# Fitting a minibinder to a peroxiredoxin surface

The binder covers a surface made largely of loops, with a few helical residues, on a thioredoxin-dependent peroxiredoxin from Actinomycetota. This patch mixes hydrophobic side chains, exposed backbone groups and positively charged arginines.

Target sequence: MSKGPQVGDPAPDFTLPGVQGHDRRGYTLSDYRGQKVLLAFYPGDFTLGCTRQMCTYRDNFDEFTDVDATVFGISPQDVDSHERWIEKQGFQFPLLADTDRKVAEAYGIAAPVIGVRRSIFAIDTAGLVQYRCTGTVRAIFKPPKAIAEILDRAP

Starting minibinder, 66 residues: NVEHMSMEEMVRMLIFLKAEFRRMGDEEGAEMAQDVLFAVDDGDFGEEQIRRALRRILRYFRERTQ

On the target, the site spans P43 and T47 to R52, the loop running from A111 to R118, and G135 to V137. The binder meets it mainly with helix 2 and the following loop. Every structure and every verdict on binding here comes from computation, not measurement. Each variant is built on the best design so far, called the incumbent, and compared with it.

## 1. D42F and D44Y

Problem: What happens when D42F, at the end of binder helix 2, and D44Y, in the following loop, replace acids with aromatics?

Solution: The variant is predicted to bind far worse, and the starting design stays. Both aspartates form salt bridges with target R118 and hydrogen bonds to the target backbone. The rings probably cannot substitute, but the variant has no reliable placement, and neither change can be singled out.

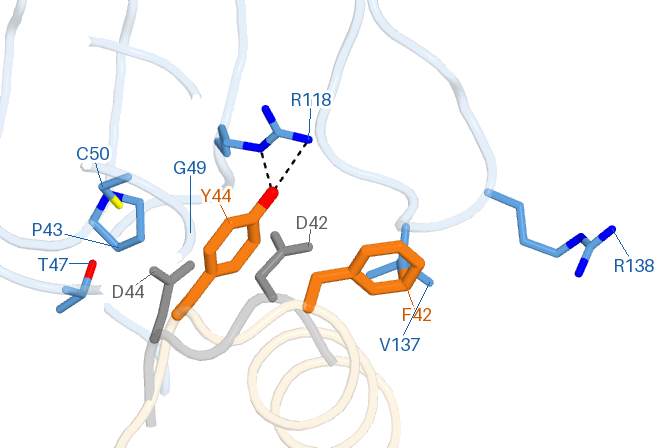
D42F and D44Y near target T47, R118 and V137, with old side chains gray, new ones orange and target residues blue. Dashes in these pictures mark polar contacts in a single prediction; the text counts only contacts that most of the models share.

## 2. D35E and V36Y

Problem: How does helix 2 take the larger side chains of D35E and V36Y?

Solution: Predicted binding is far worse, so both are dropped. Binder D35 rests against target I114 and pairs with R117, while binder V36 only grazes target V113 and I114. Added bulk may disturb the fit, though the new complex is too uncertain to show how.

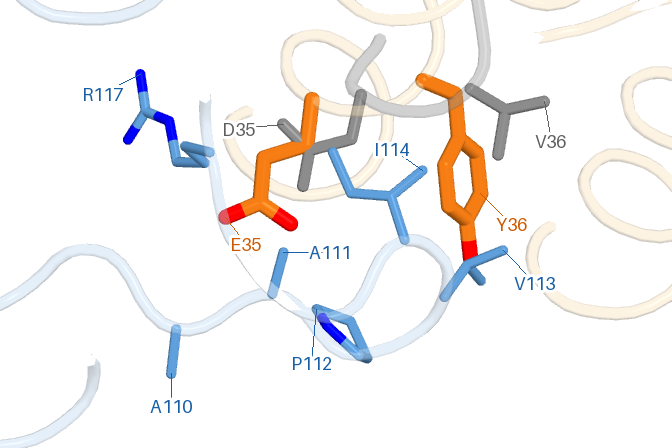
D35E and V36Y with target V113, I114 and R117.

## 3. A39L

Problem: What does A39L, a larger hydrophobic residue in helix 2, do?

Solution: This variant is predicted to bind better and becomes the incumbent. Alanine scarcely reaches target I114, whereas leucine nestles against both I114 and P43, plausibly filling a hydrophobic gap. Nearby, binder D44 shifts its packing from target P43 to G49.

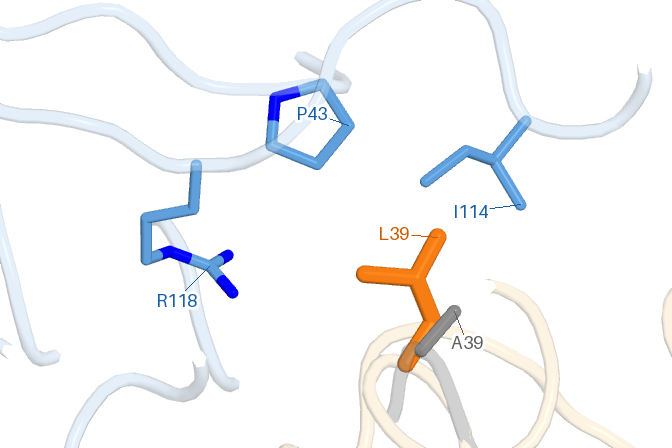
A39L with target P43, I114 and R118.

## 4. D42Q

Problem: How does D42Q, a longer and neutral side chain, fare at the end of helix 2?

Solution: It is predicted to bind worse and is set aside. The salt bridge to target R118 becomes a hydrogen bond, and contacts with target R52, T136 and V137 disappear. The backbone bond to target G49 survives, but new packing against I140 apparently cannot make up the losses.

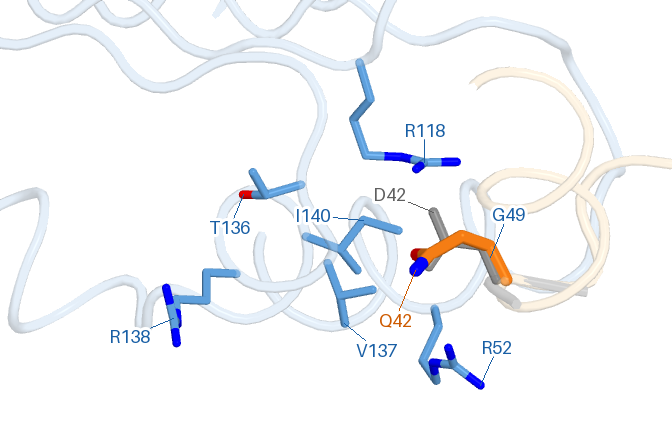
D42Q with target G49, R52, R118, V137 and I140.

## 5. D41E and R56Q

Problem: What follows from combining D41E in helix 2 with R56Q in helix 3?

Solution: The pair is predicted to bind better, and both changes carry forward. Binder residue 41 only brushes target T136 in either form. Binder Q56 gives up the arginine's hydrogen bond to the target P112 backbone, leaving faint contact with P112 and V113. These contacts do not explain the gain, and neither change can claim it alone.

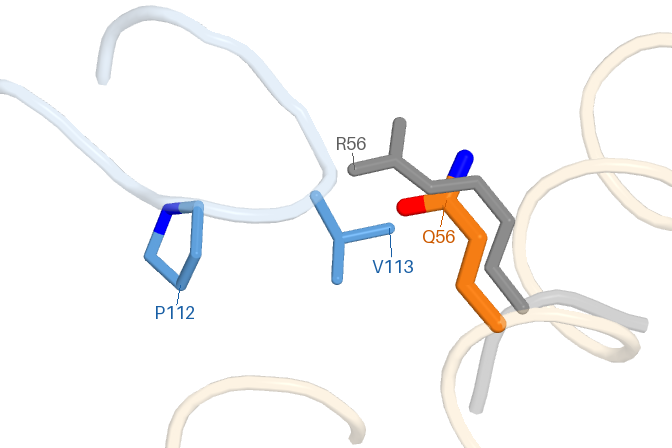
R56Q with target P112 and V113.

## 6. F38N

Problem: Does trading a ring for a small amide, F38N in helix 2, matter?

Solution: Predicted binding is about the same, and the incumbent keeps F38. Both side chains lie against target T136, which suggests that this contact does not need an aromatic ring.

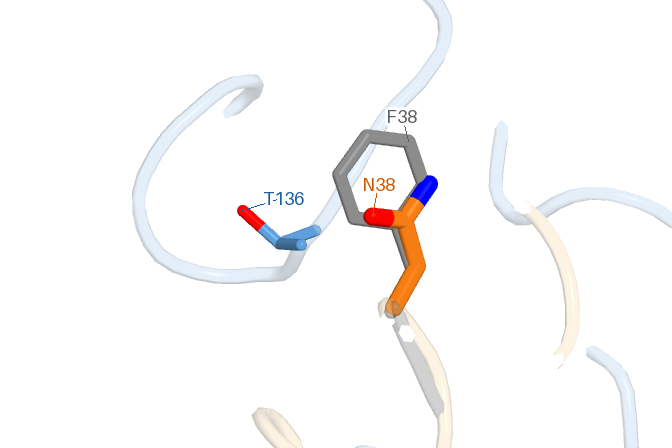
F38N with target T136.

## 7. D44P

Problem: How does the binder loop respond to D44P?

Solution: The variant is predicted to bind far worse, so D44 stays. The aspartate pairs with target R118 and hydrogen-bonds to T47 and the backbone of G49 and C50. Proline has no polar side chain and merely leans on target L48, while binder F45 loses its packing against target I114. The rigid ring may also reshape the loop.

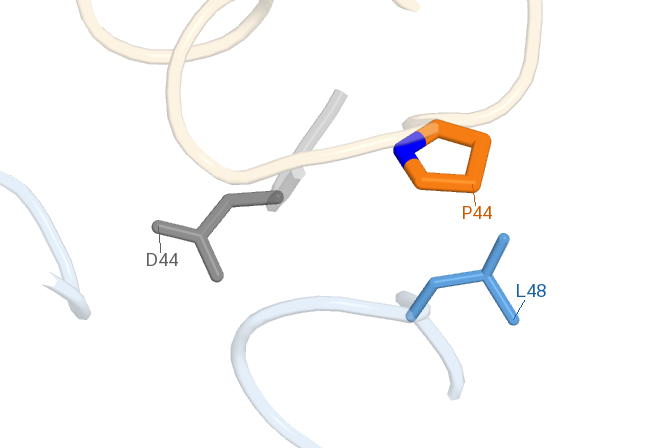
D44P with target L48, the old binder superimposed on the new pose.

## 8. E41D and D42E

Problem: What if neighbouring acids in helix 2 exchange lengths through E41D and D42E?

Solution: Worse binding is predicted, and neither is kept. Binder residue 41 loses its glancing touch on target T136, while binder E42 retains the aspartate's contacts, including the salt bridge to target R118. The contacts offer little explanation, and either change could be responsible.

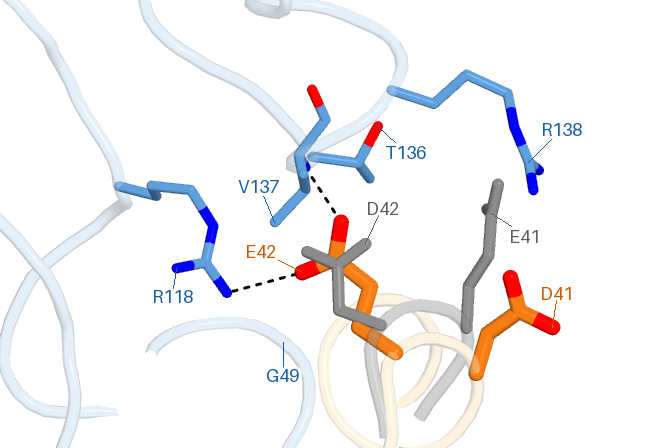
E41D and D42E with target G49, R118, T136 and V137.

## 9. M32F

Problem: What comes of M32F, one hydrophobic residue for another in helix 2?

Solution: Phenylalanine gives far worse predicted binding, so methionine remains. Both sit against target P112 and V113, and no lost contact accounts for the drop. A flexible chain may follow the shape of this loop more closely than a rigid ring can.

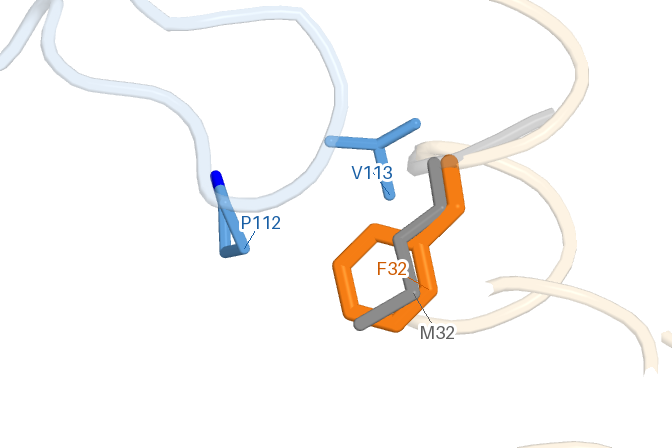
M32F with target P112 and V113.

## 10. D35W and L39F

Problem: How does helix 2 fare with the aromatic changes D35W and L39F?

Solution: The variant is predicted to bind worse, and the incumbent stands. Tryptophan extends the packing to target T134 and G135 but forfeits the salt bridge with R117. Phenylalanine keeps leucine's partners, target P43 and I114. Binder D44 also picks up target P43 while losing its hydrogen bond and packing with G49. The polar losses may outweigh the added surface.

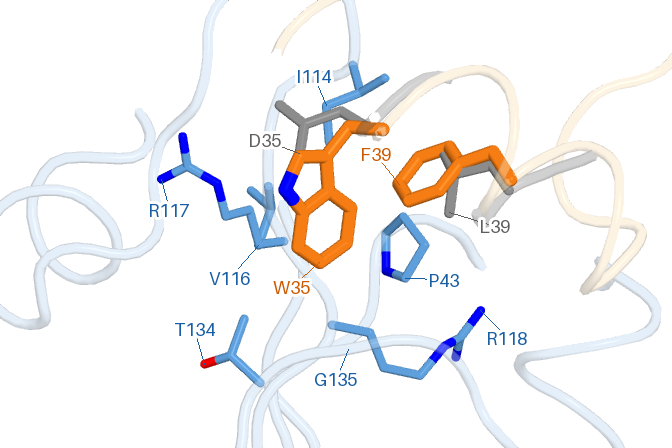
D35W and L39F with target P43, I114, R117, T134 and G135.

## 11. D42V

Problem: What is the effect of D42V, a small branched residue ending helix 2?

Solution: Modelled binding is far worse, and the change is discarded. Valine keeps only the backbone bond to target G49. It cannot pair with target R118 or replace the hydrogen bond to the V137 backbone, and packing against T136 and V137 goes too. Binder E31 gains packing against target R117, evidently too little to compensate.

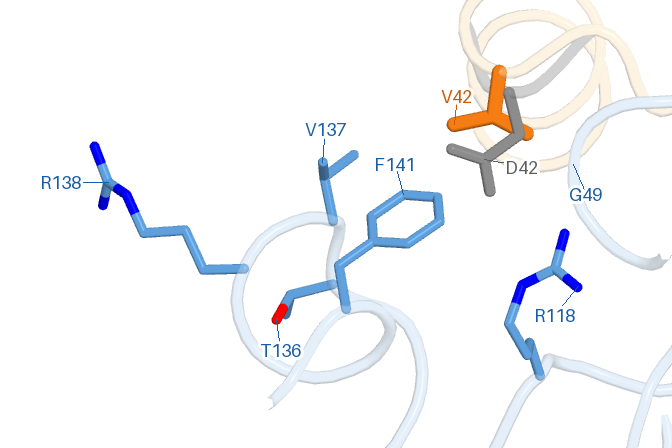
D42V with target G49, R118, T136 and V137.

## 12. D42N

Problem: What does D42N do, keeping roughly the same shape without the charge?

Solution: It too is predicted to bind far worse, so D42 stays. Asparagine retains the backbone bond to target G49 but loses R118, T136 and V137, although binder F38 now reaches target V137. So large a drop from so similar a shape suggests that the negative charge matters.

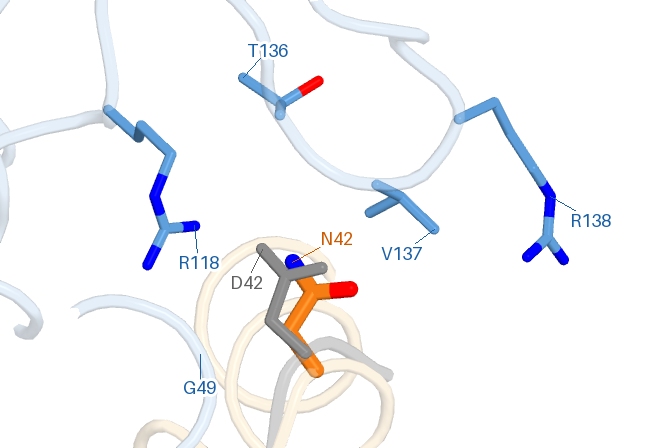
D42N with target G49, R118, T136 and V137.

## 13. L39A and D44P

Problem: How does L39A in helix 2 combine with D44P in the loop?

Solution: Together they are predicted to bind far worse, and both are rejected. No dependable bound structure emerges. The changes remove the leucine that meets target P43 and I114 and the acid that engages T47, G49, C50 and R118. Variant 7 suggests that D44P alone could account for a large loss.

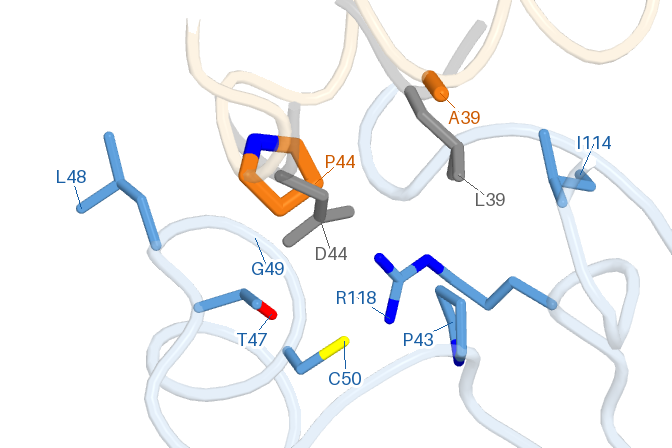
L39A and D44P with target P43, T47, I114 and R118.

## 14. F45Y

Problem: What happens when F45Y adds a hydroxyl to a ring in the binder loop?

Solution: Better binding is predicted, making this the new incumbent. Tyrosine lies against target I114 just as phenylalanine does. The hydroxyl may suit a partly exposed position, but it forms no identified hydrogen bond with the target, so the reason remains open.

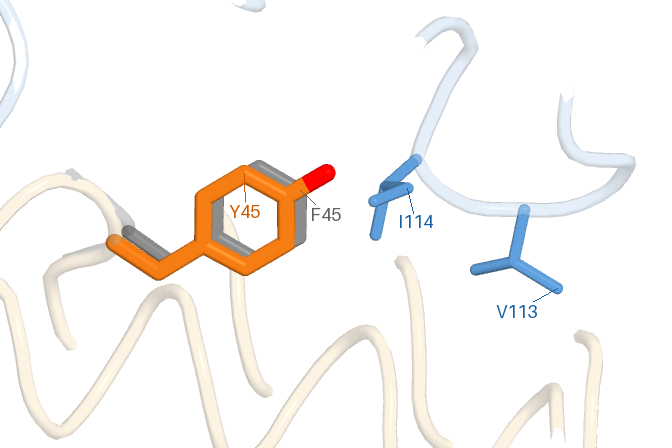
F45Y with target V113 and I114.

## 15. E27R and L39M

Problem: What results from a charge reversal, E27R, together with L39M in helix 2?

Solution: The variant is predicted to bind far worse and goes no further. Binder E27 has no lasting contact with the target, whereas L39 meets target P43 and I114. Methionine might fit less snugly, or added positive charge might be unwelcome near the target's arginines. Without a trustworthy model of the complex, both are guesses.

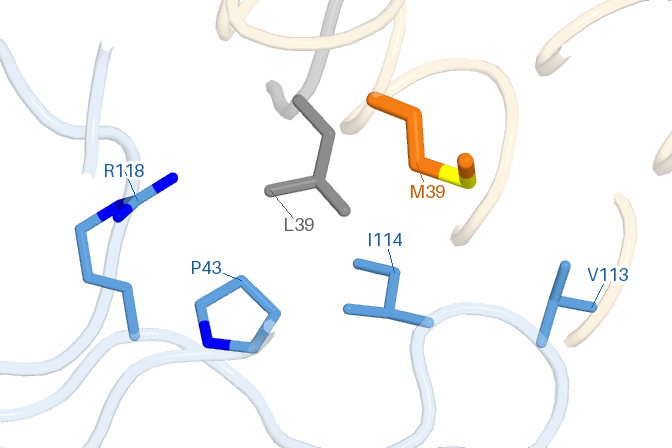
L39M with target P43, V113, I114 and R118.

## 16. D35L and D42Y

Problem: How do the uncharged replacements D35L and D42Y perform in helix 2?

Solution: Predicted binding is far worse, leaving the incumbent in place. The changes remove the salt bridges to target R117 and R118, and the binder cannot be placed with any certainty. Earlier single changes make the loss of binder D42 a likely contributor, but the share due to D35L is unknown.

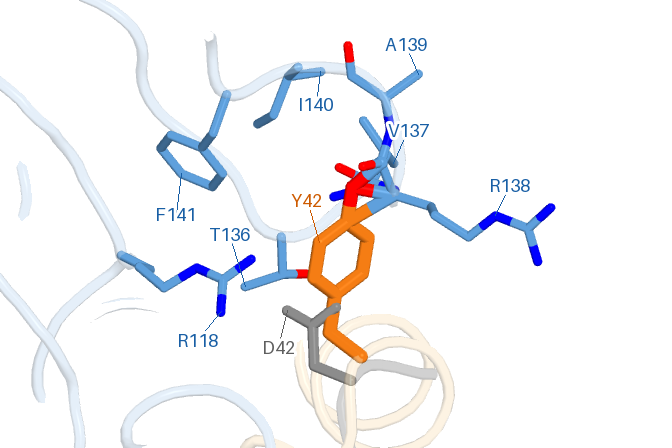
D42Y with target R118, T136, V137 and I140.

## 17. E31D and D35E

Problem: What if E31D and D35E alter side-chain lengths in helix 2 while preserving charge?

Solution: This pair is predicted to bind far worse and is not adopted. The shorter binder D31 loses its salt bridge to target R117, while binder E35 keeps its own, along with its packing. A backbone hydrogen bond appears between binder G43 and target L48. Lost reach at position 31 is a plausible cause, but D35E, also present in variant 2, may contribute.

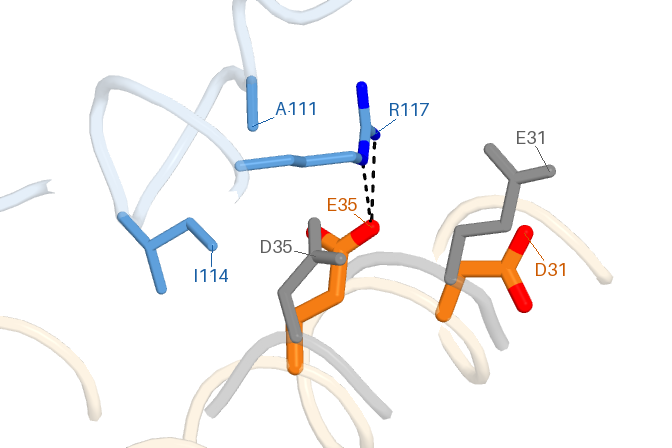
E31D and D35E with target A111, I114 and R117.

## 18. D44N

Problem: How does D44N, an amide in place of an acid, affect the binder loop?

Solution: The variant is predicted to bind far worse, and D44 is retained. Asparagine preserves the hydrogen bonds to target T47 and the G49 and C50 backbone. However, packing against target G49 is lost, and the salt bridge to R118 becomes a hydrogen bond. Backbone NH groups at the start of a helix often favor an anion, which may explain why a neutral mimic falls short here.

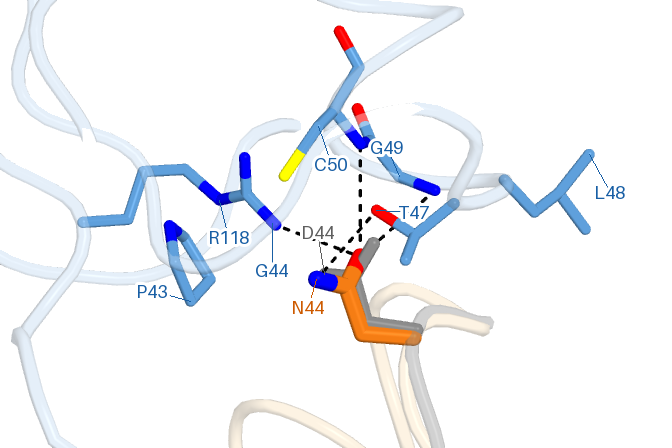
D44N with target T47, G49, C50 and R118.

## The resulting design

The best design overall is variant 14, which carries A39L, D41E, F45Y and R56Q. It is predicted to bind far better than the start, and its interface is modelled with confidence.

Final sequence: NVEHMSMEEMVRMLIFLKAEFRRMGDEEGAEMAQDVLFLVEDGDYGEEQIRRALRQILRYFRERTQ

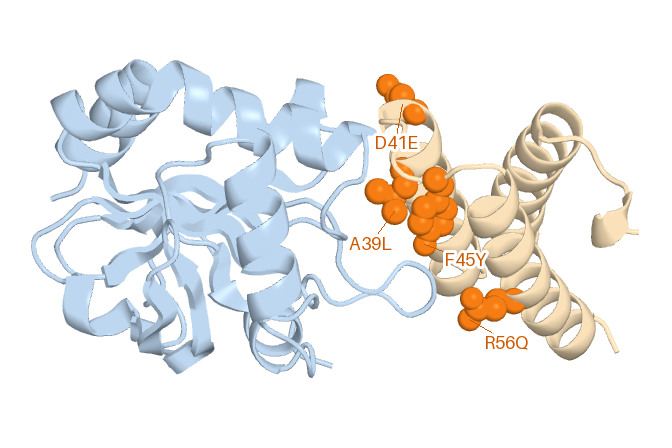
The final complex, with the target pale blue, the binder pale orange and side chains that differ from the start as orange spheres.

## What this target wants from a binder

The predictions most clearly favor aspartates at binder positions 42 and 44, where they pair with target R118 and hydrogen-bond to the target backbone. They also favor keeping binder E31 and D35 against target R117, although that evidence comes only from paired changes.

Around these charges, the preferred binder has a flexible methionine at 32 against target P112 and V113, leucine at 39 against target P43 and I114, and tyrosine at 45 against target I114. Binder position 38 accepts phenylalanine or asparagine, and E41 and Q56 are favored as a pair.

The predictions argue against neutral replacements at 42 or 44, even asparagine, and against phenylalanine at 32. They also advise caution in changing the lengths of the interface acids, since preserving charge alone does not ensure that predicted binding holds.